Mutations in a nanobody designed against the repressor YcgE

The target is the HTH-type transcriptional repressor YcgE from Yersiniaceae: MATYSISEVAQLCGINPVTLRAWQRRYGLLKPQRTEGGHRQFNDDDIVRIRSILRWIERGVPVSQIKPLLDGGTVPDESTNWVTLQQQLLALIQTPAPHKLRSRIFELGREYPPQAFIDYVLRPLRSQLKHDHQLLHMLSSLLDGVIIEYATFCMLGARKKPGENVLLLGWGNTDPTELWMAAIVLAKNNMHIDILPGSLASPQLAMFKAERYFICTDGVLNTAKRRQLAAWDDAGLNITFIDNHSLLTHTAEHRHE

The starting nanobody (VHH) has 121 residues: QVQLVESGGGLVQAGGSLRLSCAASGYTDSILSVGWFRQAPGKEREGVAAMLLLFELPLYADSVKGRFTISRDKGKNTVYLQMDSLKPEDTATYYCAAASKTRGGRTEQHWGQGTQVTVSS

A model of the two together, with the target as the first chain:
């Protein structure tokens, strides 16, 4: 029977060891064996269990409700824990309680896979707060400030380890906070990110000499942008286009638009 | 398309009450929030109240707290602004605006035509 360390499991399943520890300690989702030295030792059954947990999260089931599902139970038809988490954050935003908001976002960032946290908590909450009304704009600005703080924390942490050098930028009229949220995901994937958060019409990418370029677009494709794409292709730059839902699944679609 | 129609404005004496309605039609399931704005002649438009529809969370400017109440009738796709203890300073054209989510994750703002509120002393 093969056995794995927590670091090997994290690599195999595409999750952070901190998240695995939180699942065990806080939610009781895992019961790995221990070596005589006290280190966690996972087997193939544990890997299957971890992958099942990830599938439930992808389907919108809150981490707190997954244990009964693994034990053969049922989840209420309404998947409301994401909305409950959004409501908890919103209460801290509107109080306002910036210190508590920061602590809660950092805590959730440890407990959830990064893409799930962004897609099911942060982005939907940001969407709710987007309005030209000045009261909502103020609350949205507070949330964005804390998201940026968490993103920079993740980026600094990634630089303490070996990693790939990456340029992350917005091309055209883009939402800067979407770039900072993408930075969270890239940092958790061991990338050393330089970010250009402003809207750029004609970025000169080759001067940065990055190993990879992640580009968020505004969805507008004009003659000037088509020329820029051709120049980047001719230069052989390693480019991945991103949108609001996934970093990698839309690369082919963006190249054809 | 989202369309908004305001109603319920009129003339009222100071201390009186009015209830404004903002009826939404079209792609109403895409609406995330509704805000009430007002604009007096020669002044900039200002937001006075807003509601996050999913959470039914009301927000108020300090100038109207305790006097104005925003509420929703989900069945009629209508948001209301109950205005009590009205002052002459509340005289303005009142607009509702909705923010809606479009395909591609963007947000669009939709405005009604406005309804006049006049508070006499």
């Amino acid at each position: 029977m093969a056995t794995y360390s927590i670091s090997e499991v994290a690599q195999l399943c595409g999750i952070n060891p901190v998240t695995l520890r939180a699942w065990q300690r806080r939610y009781g989702l895992l019961k790995p064996q221990r070596t005589e030295g006290g280190h966690r030792q996972f087997n193939d059954d544990d890997i299957v269990r971890i992958r099942s947990i990830l599938r439930w999260i992808e389907r919108g089931v809150p981490v707190s409700q997954i244990k009964p599902l693994l034990d053969g139970g049922t989840v209420p038809d309404e998947s409301t824990n994401w909305v409950t988490l959004q409501q908890q954050l919103l209460a801290l935003i509107q109080t306002p309680a910036p210190h508590k908001l920061r602590s809660r976002i950092f805590e959730l960032g440890r407990e959830y896979p990064p893409q799930a946290f962004i897609d099911y908590v942060l982005r939907p909450l940001r969407s709710q707060l987007k309005h030209d009304h000045q009261l909502l704009h103020m609350l949205s600005s507070l949330l964005d400030g804390v998201i940026i703080e968490y993103a920079t924390f993740c980026m600094l942490g990634a630089r303490k380890k070996p990693g790939e050098n990456v340029l992350l930028l917005g091309w055209g009229n883009t939402d800067p906070t979407e770039l900072w949220m993408a930075a969270i995901v890239l940092a958790k994937n061991n990338m050393h990110i330089d970010i250009l958060p402003g809207s750029l019409a004609s970025p000169q990418l080759a001067m940065f000499k990055a190993e990879r370029y992640f580009i968020c677009t505004d969805g507008v494709l004009n003659t000037a942008k088509r020329r820029q794409l051709a120049a980047w292709d001719d230069a052989g730059l390693n480019i991945t286009f991103i949108d609001n839902h996934s970093l990698l699944t839309h690369t082919a679609e963006h190249r054809h638009e | 398309q989202v369309q908004l129609v305001e109603s319920g404005g009129g003339l009222v004496q100071a201390g009186g009450s009015l209830r404004l309605s903002c009826a939404a039609s079209g792609y109403t399931d895409s609406i995330l929030s509704v805000g009430w704005f007002r604009q007096a002649p020669g002044k900039e438009r200002e937001g006075v109240a807003a509601m996050l529809l999913l959470f039914e969370l009301p927000l108020y400017a300090d100038s109207v707290k305790g006097r104005f109440t925003i509420s929703r009738d989900k069945g009629k796709n209508t948001v209301y602004l109950q205005m009590d203890s009205l002052k002459p300073e509340d005289t303005a054209t009142y607009y509702c605006a909705a923010a809606s989510k479009t395909r591609g994750g963007r947000t669009e703002q939709h405005w009604g035509q406005g309804t006049q509120v006049t508070v006499s002393s």

The site combines a YcgE loop, Lys130 to His133, with a helical surface bearing Leu90, Leu135, Leu136 and Leu139. The binder's framework and CDR3 meet the loop, CDR2 covers the leucines, and CDR1 rests against target Ser127 and Gln128. Numbering is sequential along each chain and follows no antibody scheme. All structures and binding effects here are computed rather than measured.

The predicted effect of L59F on affinity is beneficial. In CDR2, Leu59 lies against target Leu135, Leu136 and Leu139. Phenylalanine keeps these contacts and reaches target Gln94, and the wider coverage may outweigh contacts lost at binder Phe55 and Gln109. This variant becomes the running best.

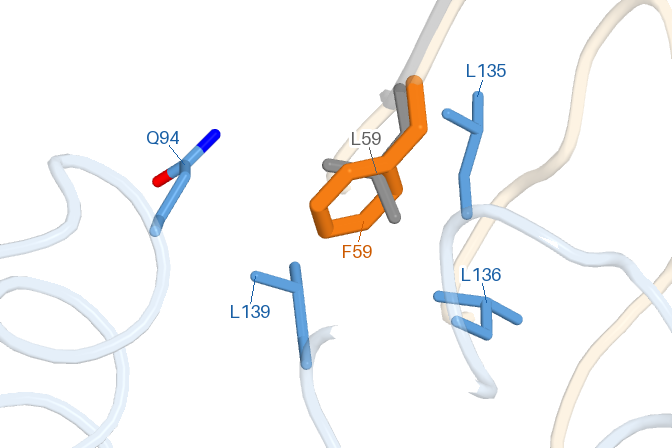
L59F beside target Gln94, Leu135, Leu136 and Leu139, with the old side chain gray, the new one orange and target residues blue. Dashes in these pictures mark polar contacts in a single prediction; a bond that most other predictions lack is treated as absent in the text.

L57P with G104S is computed to be strongly unfavorable. Binder Leu57 covers target Leu90 and Gln94, while Gly104 in CDR3 has no stable partner. The variant cannot be placed reliably. Proline may cost packing and distort CDR2, though neither mutation is tested alone.

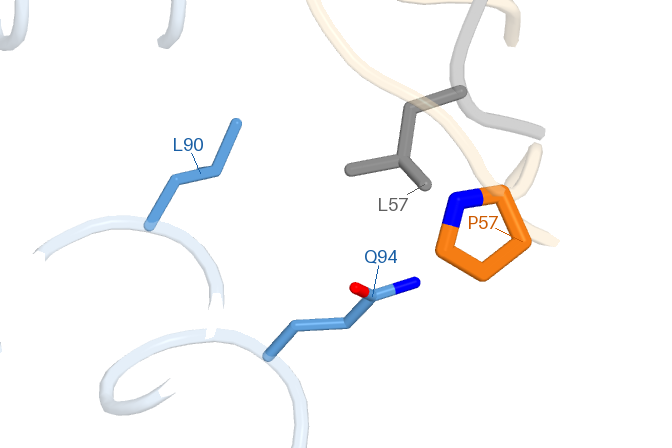
L57P overlaid on the earlier pose, near target Leu90 and Gln94.

After A50E and L57T, the modelled interface is much less stable, with no dependable binding mode. In CDR2, Ala50 sits against target His133 and Leu136, where glutamate would probably bury a charge in little space. Threonine would also offer target Leu90 less nonpolar surface than Leu57 does.

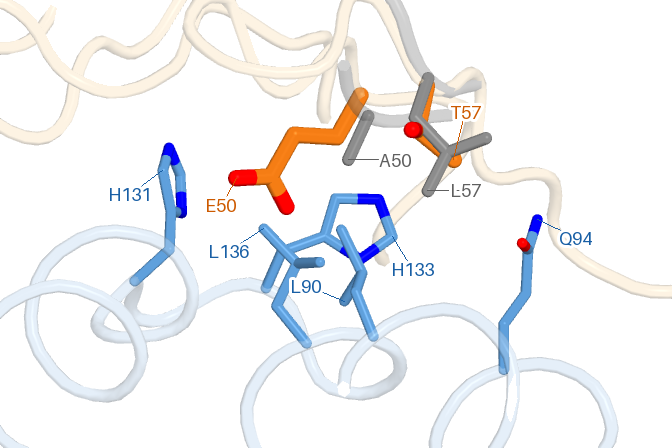
A50E and L57T overlaid on the earlier pose, near target Leu90, Gln94, His133 and Leu136.

L52M with L57E seems to hurt predicted binding badly. Both binder leucines touch target Leu90, and Leu52 also meets target Leu129 and Leu136. No reliable complex emerges. A carboxylate beside this hydrophobic patch is a likely cost, but the more flexible methionine may contribute.

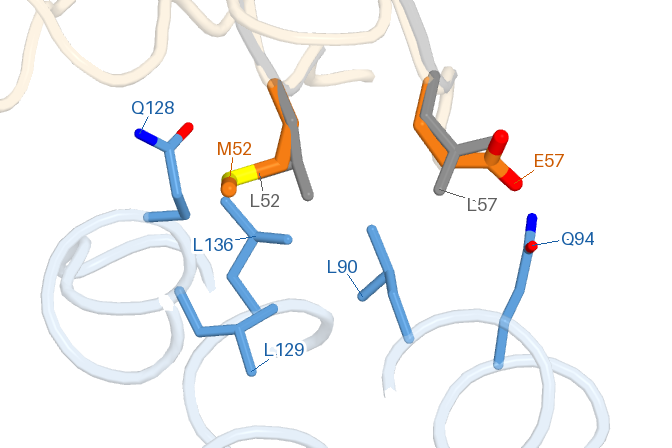
L52M and L57E overlaid on the earlier pose, near target Leu90, Gln94, Leu129 and Leu136.

The expected effect of L32N and L57F on affinity is detrimental. In CDR1, Leu32 touches target Ser127, whereas asparagine hydrogen-bonds to that residue's backbone and to target Gln128. Phe57 keeps the leucine's partners. Despite gains elsewhere, binder Phe37 loses contact with target His131 and Asp132, and binder Gly35 loses its backbone bond to His131, suggesting a poorer seat on the loop.

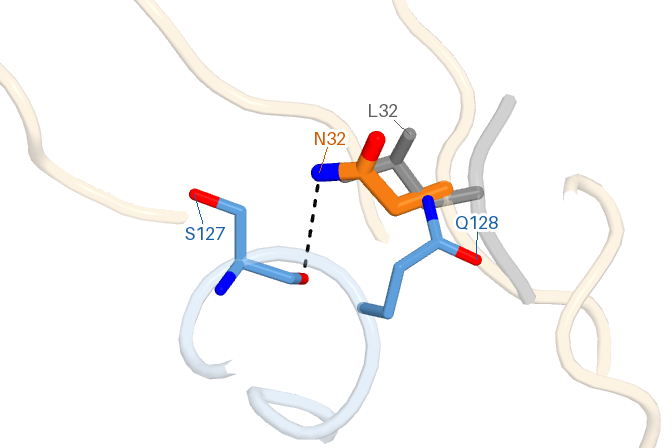
L32N beside target Ser127 and Gln128.

A99S has essentially no predicted effect on binding. Ala99 in CDR3 rests on target His131. Serine does too, and adds a hydrogen bond to the backbone of target Lys130, which may only repay the cost of taking the hydroxyl out of water. The running best still carries L59F alone.

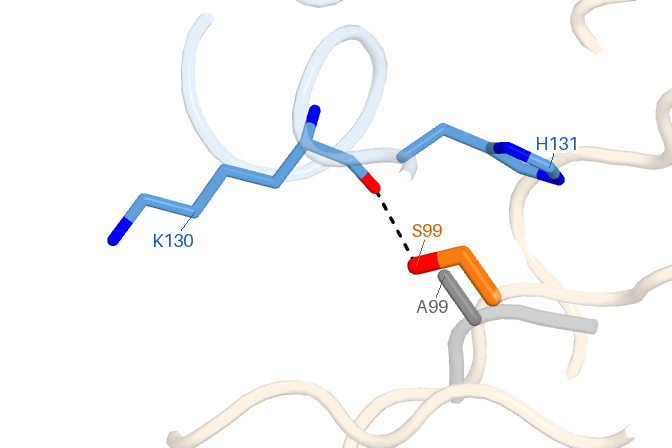
A99S beside target Lys130 and His131.

After P58A and F59L, the modelled interface is plausibly more stable. Binder Pro58 only grazes target Gln94, and alanine makes no lasting contact. The restored Leu59 gives up Gln94 but keeps the target leucines. Contacts do not explain the gain, but this design differs from the start only by P58A, so removing the proline may let CDR2 settle better. It becomes the running best.

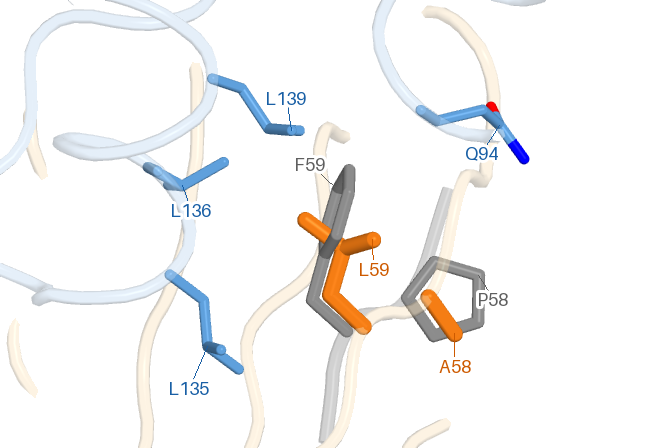
F59L and P58A beside target Gln94, Leu135, Leu136 and Leu139.

L32N alone seems binding-neutral in the prediction. Leucine's packing against target Ser127 and Gln128 gives way to hydrogen bonds with both, with packing retained on Gln128. Binder Gly104 also gains a backbone bond to target Asn244. This polar edge apparently accepts either side chain, and Leu32 stays.

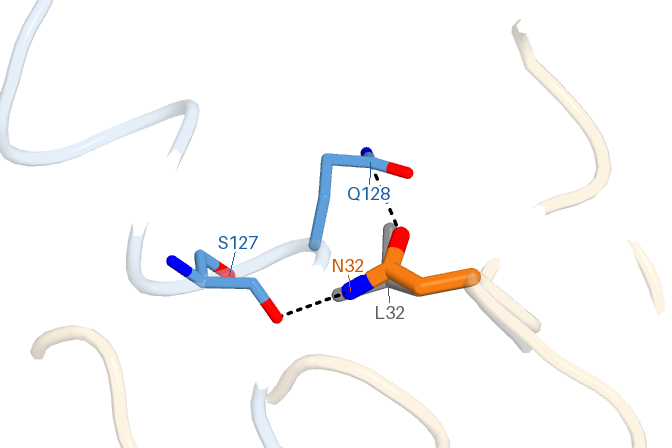
L32N beside target Ser127 and Gln128.

The computed effect of R106S and Q109E on affinity is detrimental. In CDR3, serine loses the bond from Arg106 to the backbone of target Asp218. Glutamate trades Gln109's bond to target His131 for one to the backbone of target Asp132, bringing two negative charges together. Binder Phe37 and Ala97 also lose contacts with His131, although Ser33 gains one. Repulsion at the loop is a plausible cause.

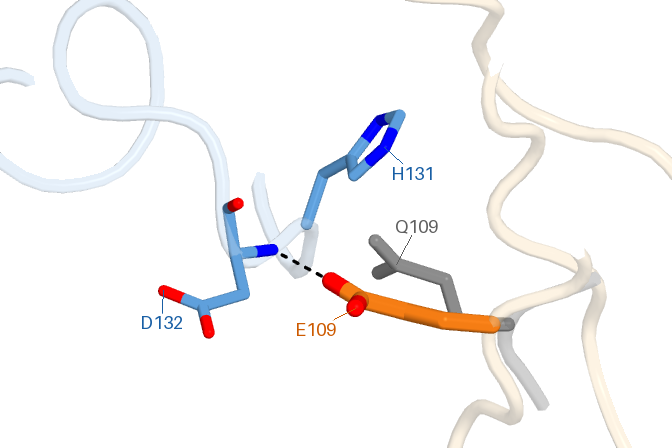
Q109E beside target His131 and Asp132.

S33M is predicted to be highly unfavorable. Ser33 in CDR1 lightly brushes target Gln128, Lys130, His131 and Leu136, and the methionine variant has no trustworthy placement. Those light contacts probably mark a confined space that cannot take a long side chain.

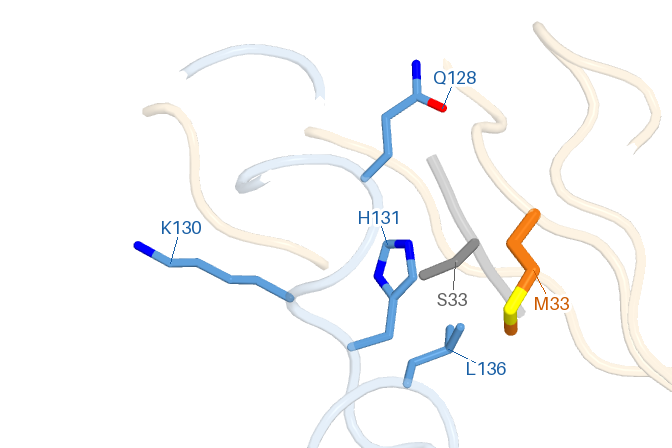
S33M with target Gln128, Lys130, His131 and Leu136.

The interface after A99F is expected to be far less stable, and its geometry is uncertain. Alanine and serine both fit against target His131 from this position, so the phenyl ring probably crowds the loop.

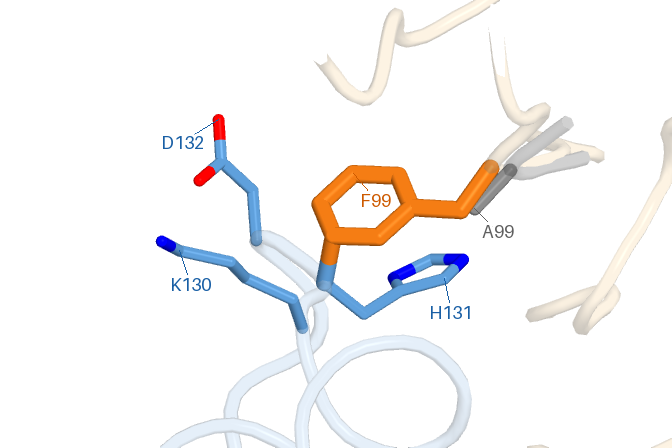
A99F with target Lys130, His131 and Asp132.

L57F with G104K seems to leave modelled binding about the same, and neither is kept. Phe57 covers target Leu90 and Gln94 as leucine does, and Lys104, like glycine, only skims target His245. L32N and L57F have now each appeared in a neutral variant, so their earlier joint loss may reflect the pairing or the binder's Pro58 and Phe59 background.

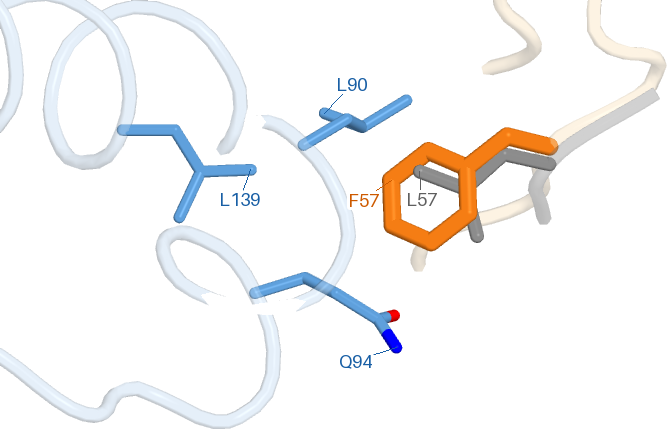
L57F beside target Leu90, Gln94 and Leu139.

The predicted effect of L57W on affinity is detrimental. Tryptophan keeps leucine's contacts with target Leu90 and Gln94, hydrogen-bonds to the latter and reaches target Leu139. Meanwhile binder Arg106 loses its bond to target Asp218. The large ring may shift the binder enough to outweigh its local gains.

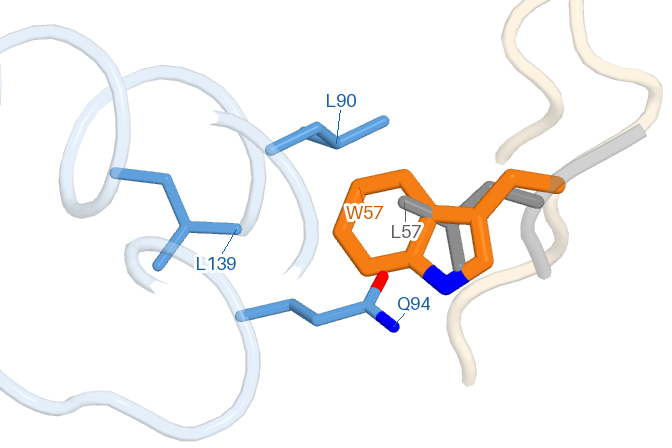
L57W beside target Leu90, Gln94 and Leu139.

R106G with Q109I is computed to be very unfavorable, leaving no credible arrangement of the complex. The mutations remove the side chains that hydrogen-bond to target Asp218 and His131. Glycine may also loosen CDR3, and branched, nonpolar isoleucine may suit the polar loop poorly.

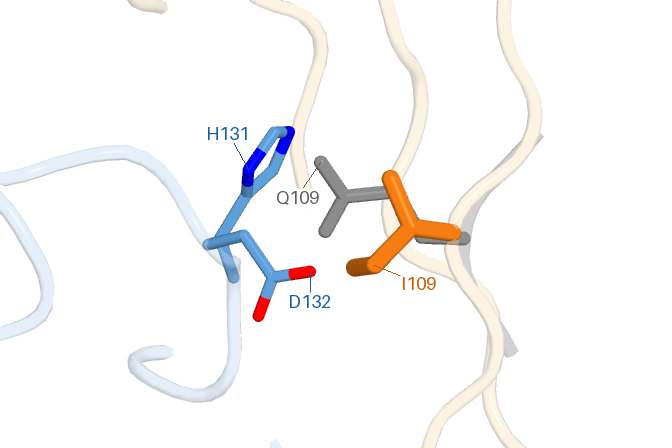
Q109I overlaid on the earlier pose, near target His131 and Asp132.

After L32Y, the predicted interface is much less stable and cannot be defined with confidence. Leucine and asparagine both fit beside target Ser127 and Gln128, which suggests that tyrosine's bulk matters more than its polarity.

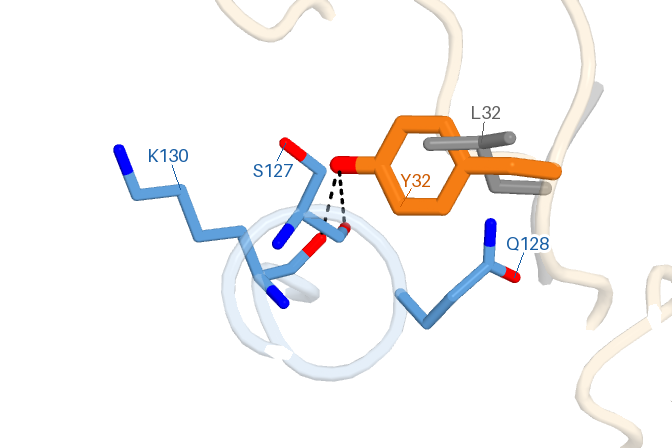
L32Y with target Ser127, Gln128 and Lys130.

V34P seems to hurt computed binding severely. Val34 in CDR1 hardly contacts target His131, yet the variant finds no convincing orientation. Proline removes a backbone NH and restricts the chain, so it may deform the strand leading to binder Trp36 and Phe37, which both meet the target loop.

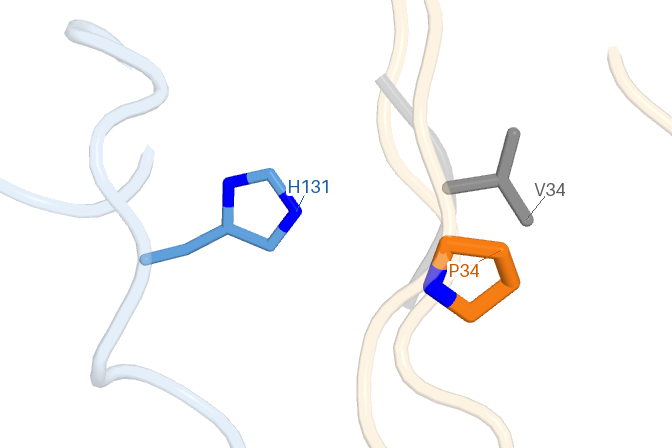
V34P with target His131.

The expected effect of L54K and R106Y on affinity is beneficial. In CDR2, Lys54 keeps leucine's contact with target Gln128 and extends to target Val83, plausibly packing with its long stem while its charge stays in water. Tyr106 gives up arginine's hydrogen bond and only brushes target Asp218, Gly219 and His245. That bond therefore appears dispensable here, though neither mutation can be credited alone. This variant becomes the running best.

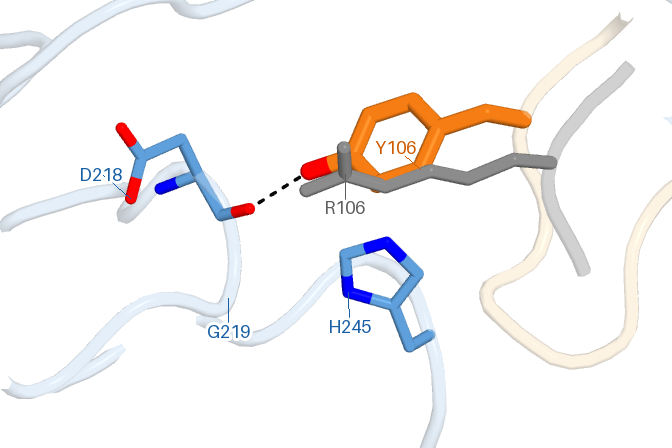
R106Y beside target Asp218, Gly219 and His245.

The best design overall carries L54K, P58A and R106Y, has a confidently modelled interface, and is predicted to bind far better than the start: QVQLVESGGGLVQAGGSLRLSCAASGYTDSILSVGWFRQAPGKEREGVAAMLLKFELALYADSVKGRFTISRDKGKNTVYLQMDSLKPEDTATYYCAAASKTRGGYTEQHWGQGTQVTVSS

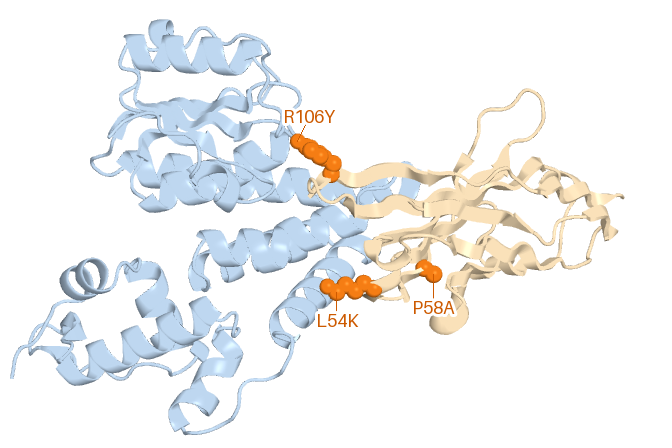
The final complex, with YcgE pale blue, the binder pale orange and the side chains changed by L54K, P58A and R106Y as orange spheres.

The predictions favor a binder that covers YcgE's leucine patch with moderately sized nonpolar side chains. Binder Leu52, Phe55 and Leu57 gather around target Leu90, while binder Leu59 covers target Leu135, Leu136 and Leu139. Phenylalanine is also acceptable at binder position 59 and, in one background, at 57. Tryptophan at 57 fares worse, and paired mutations that put proline, threonine or glutamate there fare far worse. Alanine is preferred to proline at 58, and Lys54 with Tyr106 is a favored pair at the margins.

At the target's Lys130 to His133 loop, the predictions favor an undisturbed fit. Binder residues 36, 47 to 49 and 97 supply backbone hydrogen bonds to the loop and adjoining Gln134, while binder Phe37, Thr107 and Gln109 pack against it. Binder positions 33, 99 and probably 50 are best kept small, 32 about the size of leucine or asparagine, and 109 probably polar and uncharged. The changes to avoid are added bulk around this loop, proline at binder position 34 and, more tentatively, negative charge near target Asp132 or the leucine patch. Extra hydrogen bonds alone are no assurance of better predicted binding.